# Mutating a nanobody against a MADF domain-containing protein

The target is a MADF domain-containing protein from Spiruromorpha.

Target sequence: MAVRNTYTERDERLMWEHVFERLQIGDEAAYKPKGLKLWEDFEATGRTNKTASSLATHFRKAMYDHIEEAKLSMEQQLYIANQLSLPLSKRQQKT

Starting nanobody, numbered sequentially along the chain: QVQLQESGGGLVQAGGSLRLSCAAAGRTSSILSMGWFRQAPGKEREFVGTMFWSSGSTYYADSVKGRFIISRDNAKNTVYLQMNSLKPEDTAVYYCAASLSLSTSGRPKNYWGQGTQVTVSS

Predicted complex (target, then binder):
Amino acid sequence: MAVRNTYTERDERLMWEHVFERLQIGDEAAYKPKGLKLWEDFEATGRTNKTASSLATHFRKAMYDHIEEAKLSMEQQLYIANQLSLPLSKRQQKT
Amino acid sequence: QVQLQESGGGLVQAGGSLRLSCAAAGRTSSILSMGWFRQAPGKEREFVGTMFWSSGSTYYADSVKGRFIISRDNAKNTVYLQMNSLKPEDTAVYYCAASLSLSTSGRPKNYWGQGTQVTVSS
Repeated sequence: MAVRNTYTERDERLMWEHVFERLQIGDEAAYKPKGLKLWEDFEATGRTNKTASSLATHFRKAMYDHIEEAKLSMEQQLYIANQLSLPLSKRQQKT
Repeated sequence: QVQLQESGGGLVQAGGSLRLSCAAAGRTSSILSMGWFRQAPGKEREFVGTMFWSSGSTYYADSVKGRFIISRDNAKNTVYLQMNSLKPEDTAVYYCAASLSLSTSGRPKNYWGQGTQVTVSS
């Protein structure tokens, strides 16, 4: 193994920002963010030393269900949740 | 259905400024954000920045922070990109985009303008 598979808050912020930016562009891969294609595109940007397979697995297992914990603005979280039909947390909702 | 029309592209010297405009027409009530992308020859489209429509809050790619400013016309569905301190690497076709809500069209839809060329000479 050339690189240990540790994910930092910076890594996860960049991954969420990637999801946000690709949804803005209308990239079909961003509507299936647990798949491999989105993360192959992210790996190609060179902003991380992680493989696409590692990124996809980490996103699916550790991040997808936790949008409310993402290091993004509230507007970015709400945008992603709306585009991907994700459930909103009570803190994200206006009750 | 949303139609977007960019304008304001052109040739500018390095260090100069240019302002792009994008007017939205049609069924604009579902717009969540309007923003800008660019594509240089041989490169993938790159996110530049966006403005969330209801709040006016902005988000920028790191490569343009502090140089580019997104604003809007309060009376119109129009967004602007003020590009300052331009560099040759900013040369690209710039596209305006609008992102719409899921509930309006079933599936989220993004609409694009035709693009406007910005060329920064040294």

All structures and binding effects described here are computed rather than measured.

## Y59N/S99G

Following Y59N/S99G, the binder is predicted to bind much more weakly. In the starting design, Y59 of CDR2 lies against target E17, F20, E21 and Q76 and hydrogen-bonds to E21, while S99 of CDR3 touches target Y79. The candidate has no reliable pose, perhaps because both smaller residues cover less surface. The starting design remains the parent sequence.

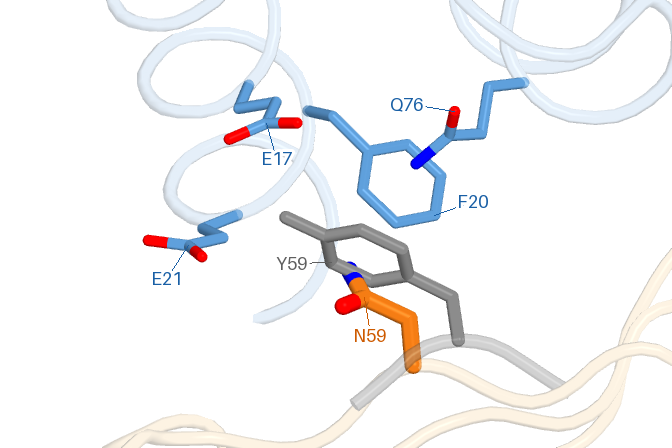
Y59N near target E17, F20, E21 and Q76, with the old side chain gray, the new one orange and target residues blue. The close-ups each come from a single predicted structure, whose polar contacts are dashed; the text counts only contacts that most of the models share.

## S33T/N110T

S33T/N110T is predicted to enhance affinity greatly. In CDR1, S33 only grazes target Q24 and Y79, whereas T33 hydrogen-bonds to Q24 and packs against Y79. Threonine keeps the hydroxyl and adds a methyl group, which may help position it.

In CDR3, T110 gives up the bond from N110 to the target's L23 backbone and only brushes Q24. Binder S101 gains a hydrogen bond to target N82, and binder F52 leaves Y79. Neither mutation is isolated, and both enter the parent sequence.

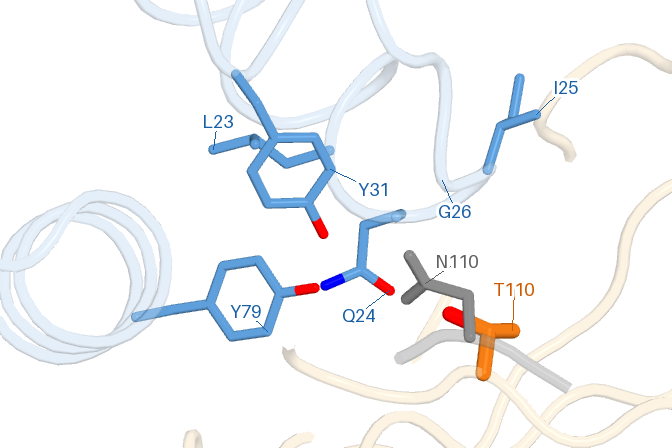
N110T beside target L23, Q24, I25 and Y79.

## S57T/Y59P

The CDR2 change S57T/Y59P decreases predicted affinity. T57 keeps the serine's hydrogen bond to target E75. P59 still touches target F20 and Q76 but loses E17 and E21, plausibly because proline lacks tyrosine's reach. Binder F47, F52 and S55 gain packing, while T50 loses target Q24 and T33 loses target Y79. The parent sequence is kept.

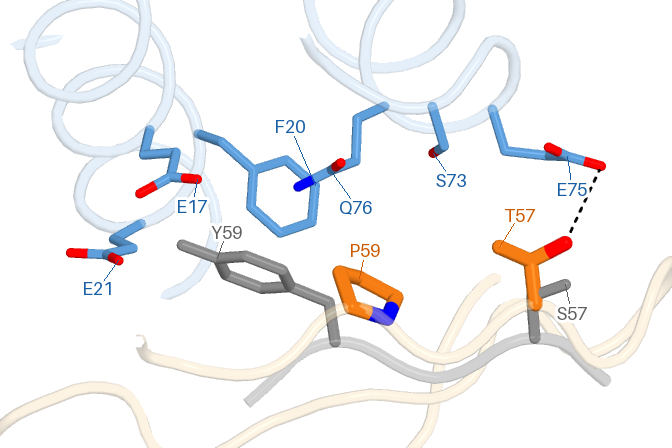
S57T and Y59P with target E17, F20, E21, E75 and Q76.

## F52G/P108D

The F52G/P108D candidate is expected to bind far less tightly than the parent sequence. F52 in CDR2 normally packs against target F20, E75 and Q76, and P108 in CDR3 against target Y31 and Q83. No dependable pose emerges. Removing the aromatic ring or putting a charge at a packing site could each be responsible, and both mutations are dropped.

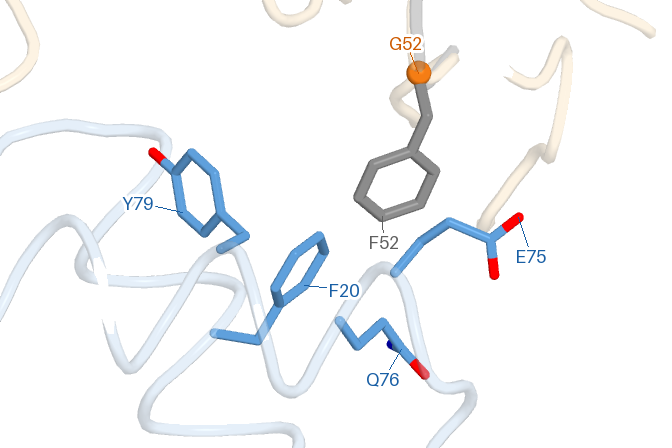
F52G laid onto the parent pose, near target F20, E75, Q76 and Y79.

## S57D/S99Y

Per the model, binding falls sharply after S57D/S99Y. In the parent sequence, S57 hydrogen-bonds to target E75, and S99 both touches and hydrogen-bonds to target Y79. The candidate's placement is uncertain, but aspartate could repel E75, and tyrosine may be too bulky for position 99. Neither is retained.

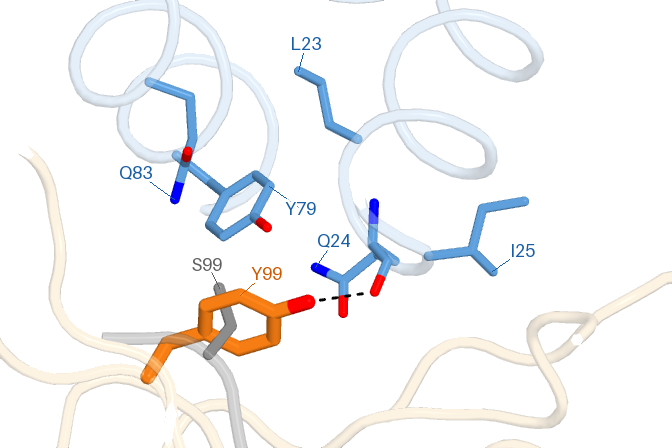
S99Y among target L23, Q24, I25, Y79 and Q83.

## S99Q/S101Y/T104G

With S99Q/S101Y/T104G in CDR3, the predicted result is a tighter binder. Q99 keeps the hydrogen bond to target Y79, adds bonds to the backbone of target L23 and Q24, and packs against Q24. Glutamine's longer, polar side chain seems suited to bridging these helical segments.

Y101 bonds to target N82 as serine did, and position 104 has no persistent contact before or after. Binder F52 regains target Y79 and R107 gains target Y31, while T33 loses Y79 and Y59 loses target E21. The gain belongs to the set, and all three join the parent sequence.

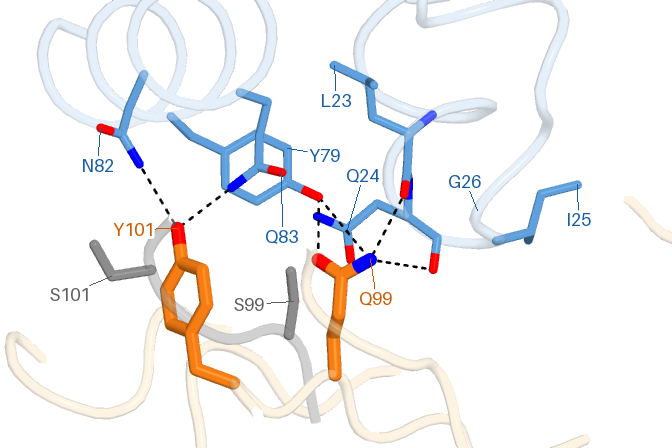
S99Q and S101Y with target L23, Q24, Y79 and N82.

## T33S/Q99A

Following T33S/Q99A, the binder is expected to bind much more weakly. S33 only skims target Q24, to which T33 hydrogen-bonds. A99 keeps none of glutamine's contacts with target L23, Q24 and Y79. These losses suggest that the polar network around Q24 matters, and the parent sequence stands.

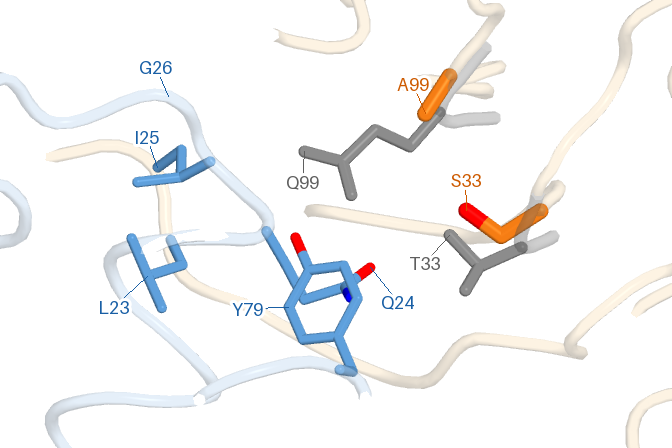
T33S and Q99A facing target L23, Q24 and Y79.

## F52D/T110Y

F52D/T110Y is predicted to reduce affinity severely. In the parent sequence, F52 covers target F20, E75, Q76 and Y79, while T110 now hydrogen-bonds to the target's Q24 backbone and packs against I25. The model cannot place the candidate with confidence. Aspartate would trade a nonpolar ring for a negative charge near E75, and tyrosine may crowd position 110. Both are discarded.

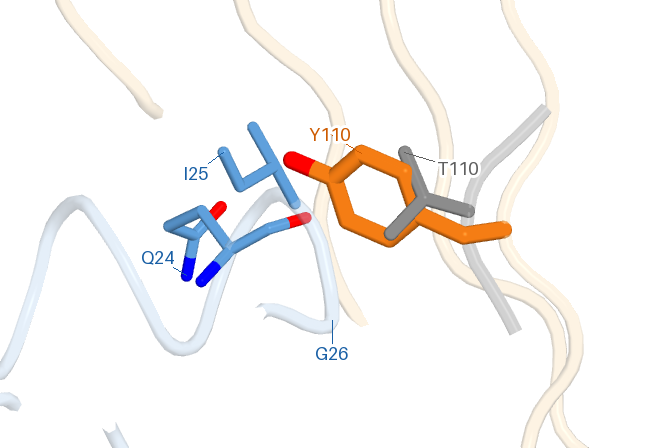
T110Y laid onto the parent pose, beside target Q24, I25 and G26.

## F52L/S57D/R107L

The F52L/S57D/R107L change greatly decreases predicted affinity. L52 still reaches target F20 and E75 but misses Q76 and Y79. D57 loses the hydrogen bond to E75, consistent with two carboxylates pairing poorly. In CDR3, L107 forfeits arginine's salt bridge to target E28 and its packing on target Y31.

Binder S55 gains packing on E75, while framework F37 loses target Q24. With three sites weakened, no single cause can be assigned, and the parent sequence is unchanged.

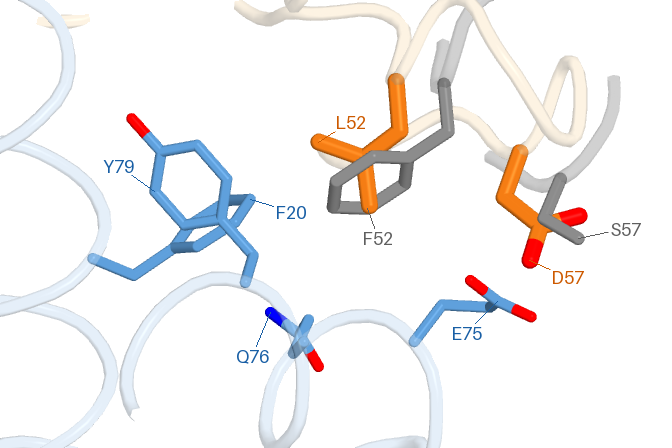
F52L and S57D with target F20, E75, Q76 and Y79.

## L32F/Y59F/P108V

The L32F/Y59F/P108V candidate is expected to bind about as well as the parent sequence. F32 in CDR1 packs against target Y79, as leucine does. F59 retains target Q76 but loses F20. V108 keeps the packing on target Q83 and adds a hydrogen bond to it through the binder backbone.

Binder G106 also bonds to Q83, Q99 adds a bond to target Q24, and R45 gains target I25 as T110 loses it. These substitutions appear tolerated together, but the extra bonds bring no clear advantage, so none is carried forward.

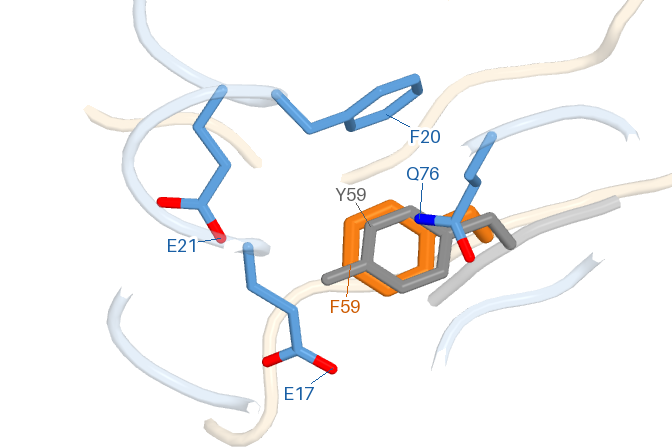
Y59F near target E17, F20, E21 and Q76.

## T33V/R107A

Modelled binding drops steeply after T33V/R107A. Valine resembles threonine in shape but has no hydroxyl to bond with target Q24. Alanine cannot replace arginine's charge pairing with target E28 or its packing on target Y31. No reliable pose is found, so these explanations are inferred from the parent sequence, which is kept.

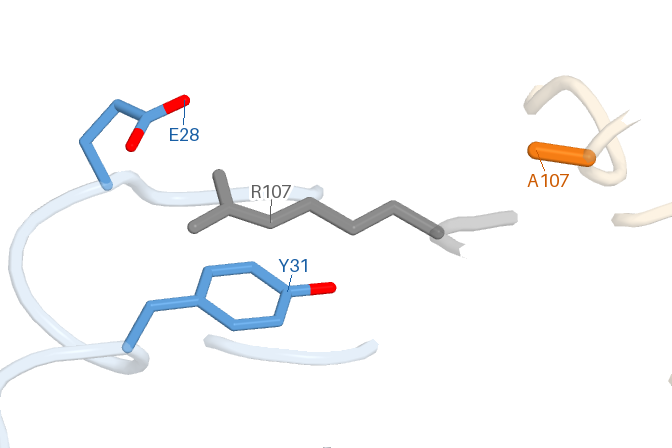
R107A laid onto the parent pose, opposite target E28 and Y31.

## Q99L/R107A

For Q99L/R107A, the prediction is a much looser binder. L99 packs against target Y79 but loses glutamine's hydrogen bonds to target L23, Q24 and Y79. A107 loses both target E28 and Y31. Binder Y59 regains target E21, while T110 loses target I25. Nonpolar side chains seem to be poor substitutes for these polar anchors, and both mutations are dropped.

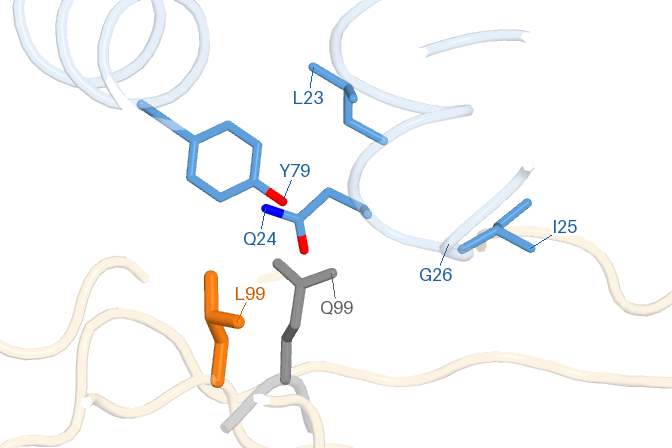
Q99L among target L23, Q24 and Y79.

## T33G/P108I/T110L

Following T33G/P108I/T110L, the binder is predicted to bind far more weakly. In the parent sequence, T33 hydrogen-bonds to target Q24, T110 bonds to its backbone and touches I25, and P108 rests on target Q83. The candidate has no trustworthy pose. Losing both hydroxyls near Q24 is a plausible cause, though P108I may contribute. None is retained.

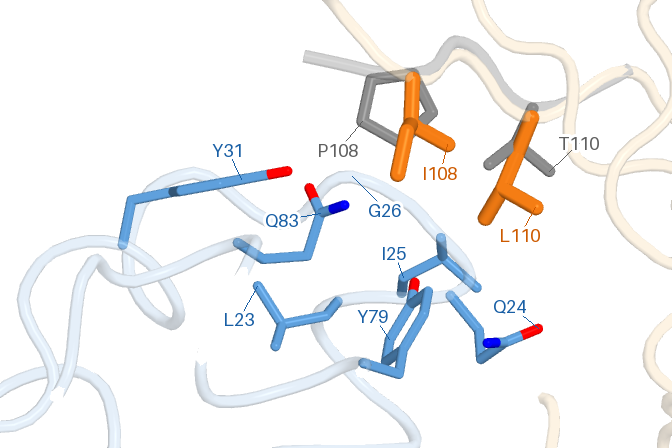
P108I and T110L laid onto the parent pose, with target Q24, I25, Y31 and Q83.

## F52R/Q99L

F52R/Q99L is predicted to reduce affinity greatly, and the model finds no convincing pose. Arginine might pair with target E75, but it probably replaces phenylalanine poorly against target F20 and Y79. Leucine cannot supply the hydrogen bonds that Q99 makes to target L23, Q24 and Y79. The parent sequence stands.

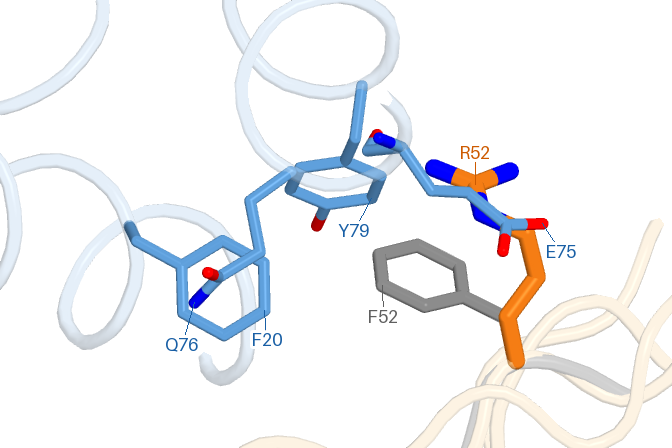
F52R laid onto the parent pose, near target F20, E75, Q76 and Y79.

## L32N/P108I

The L32N/P108I change decreases predicted affinity. Polar N32 makes only glancing contact with target Y79, against which leucine packs. I108 keeps target Q83 and also reaches Y79. Binder R45 gains target I25 as T110 loses it, and F47 and Q99 add contacts with target Q24.

Since leucine and phenylalanine both pack on Y79, the lost nonpolar contact at position 32 is a reasonable suspect. It is not isolated, however, and both mutations are discarded.

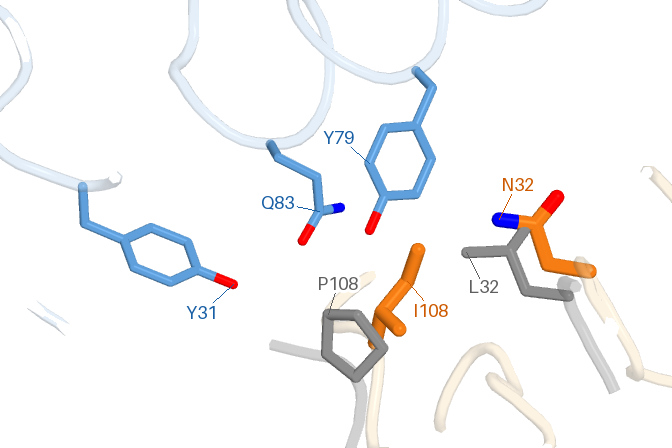
L32N and P108I with target Y31, Y79 and Q83.

## S29F/L102T

The S29F/L102T candidate is predicted to bind more tightly than the parent sequence. Neither position 29 in CDR1 nor position 102 in CDR3 touches the target steadily, before or after mutation, and binder Y59 loses its packing on target F20. The contacts do not explain the gain, though an effect on loop shape is possible. Both mutations enter the parent sequence.

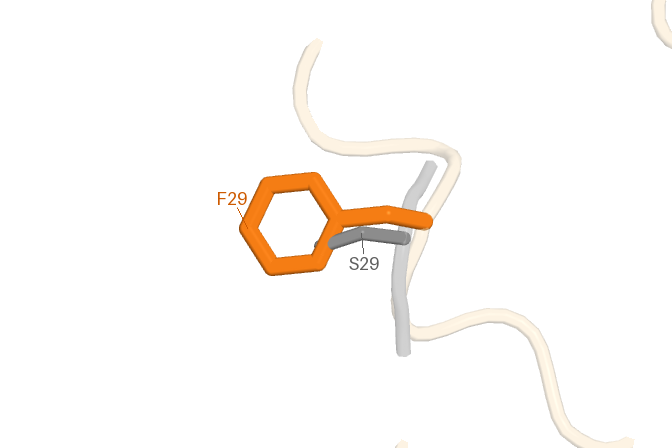
S29F, with no target residue close enough to be drawn.

## T33S/Q99A with F29 and T102 present

On the new parent sequence, modelled binding falls sharply after T33S/Q99A. This time no reliable pose remains. As before, the mutations trim the side chains that hydrogen-bond to target Q24 and, at position 99, to target L23 and Y79. F29 and T102 do not appear to compensate, and the parent sequence is kept.

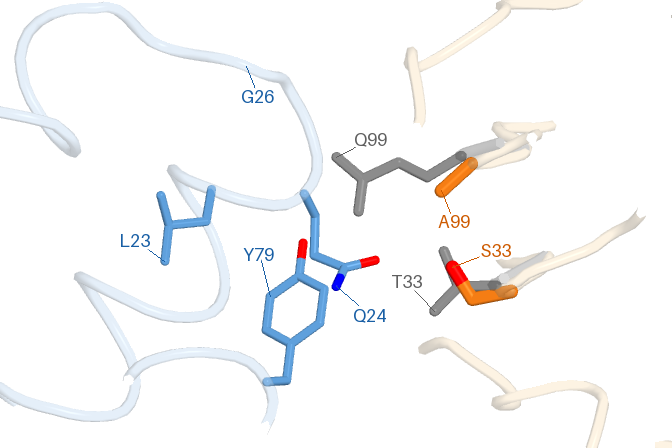
T33S and Q99A laid onto the parent pose, with target L23, Q24 and Y79.

## The final design

The best design carries S29F/S33T/S99Q/S101Y/L102T/T104G/N110T. It has a confidently modelled interface and is predicted to bind far better than the starting nanobody.

Final sequence: QVQLQESGGGLVQAGGSLRLSCAAAGRTFSILTMGWFRQAPGKEREFVGTMFWSSGSTYYADSVKGRFIISRDNAKNTVYLQMNSLKPEDTAVYYCAAQLYTSGSGRPKTYWGQGTQVTVSS

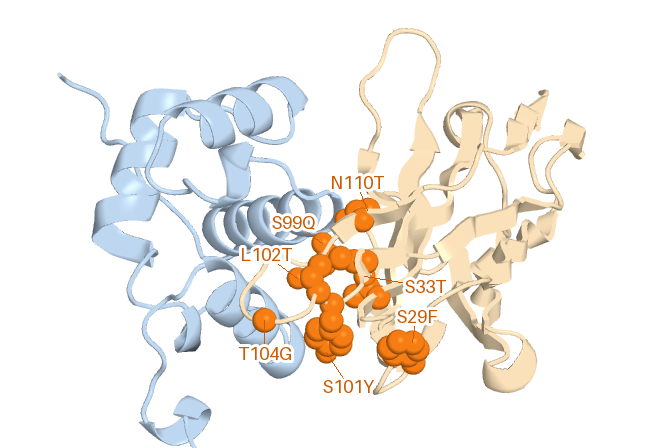
The final complex, with the target pale blue, the binder pale orange and side chains that differ from the start as orange spheres.

## What this target wants from a binder

Because mutations come in groups, the preferences at individual positions are inferences. Around target L23, Q24 and Y79, the predictions favor well-placed polar groups: threonine at binder positions 33 and 110 and glutamine at 99. Around target F20 and Y79, they favor nonpolar packing, with phenylalanine at 52 and leucine or phenylalanine at 32. Framework F37 and W112 cover target I25.

In the models, target E75 is best met by hydroxyls, such as those of binder S55 and S57, and target E28 and Y31 by arginine at 107. An aromatic residue suits position 59, where the final tyrosine bonds to target S73 and E75 and packs on Q76. Proline or valine at 108 fits against target Q83. Framework E44 and D62 form salt bridges with target R22 and R13, although no candidate tests them.

The predictions disfavor aspartate near target E75, a smaller or charged residue at binder position 52, bulky residues at 110, and glycine, alanine, leucine or tyrosine at 99. They also argue against giving up the hydrogen bonds around target Q24 or the salt bridge to target E28.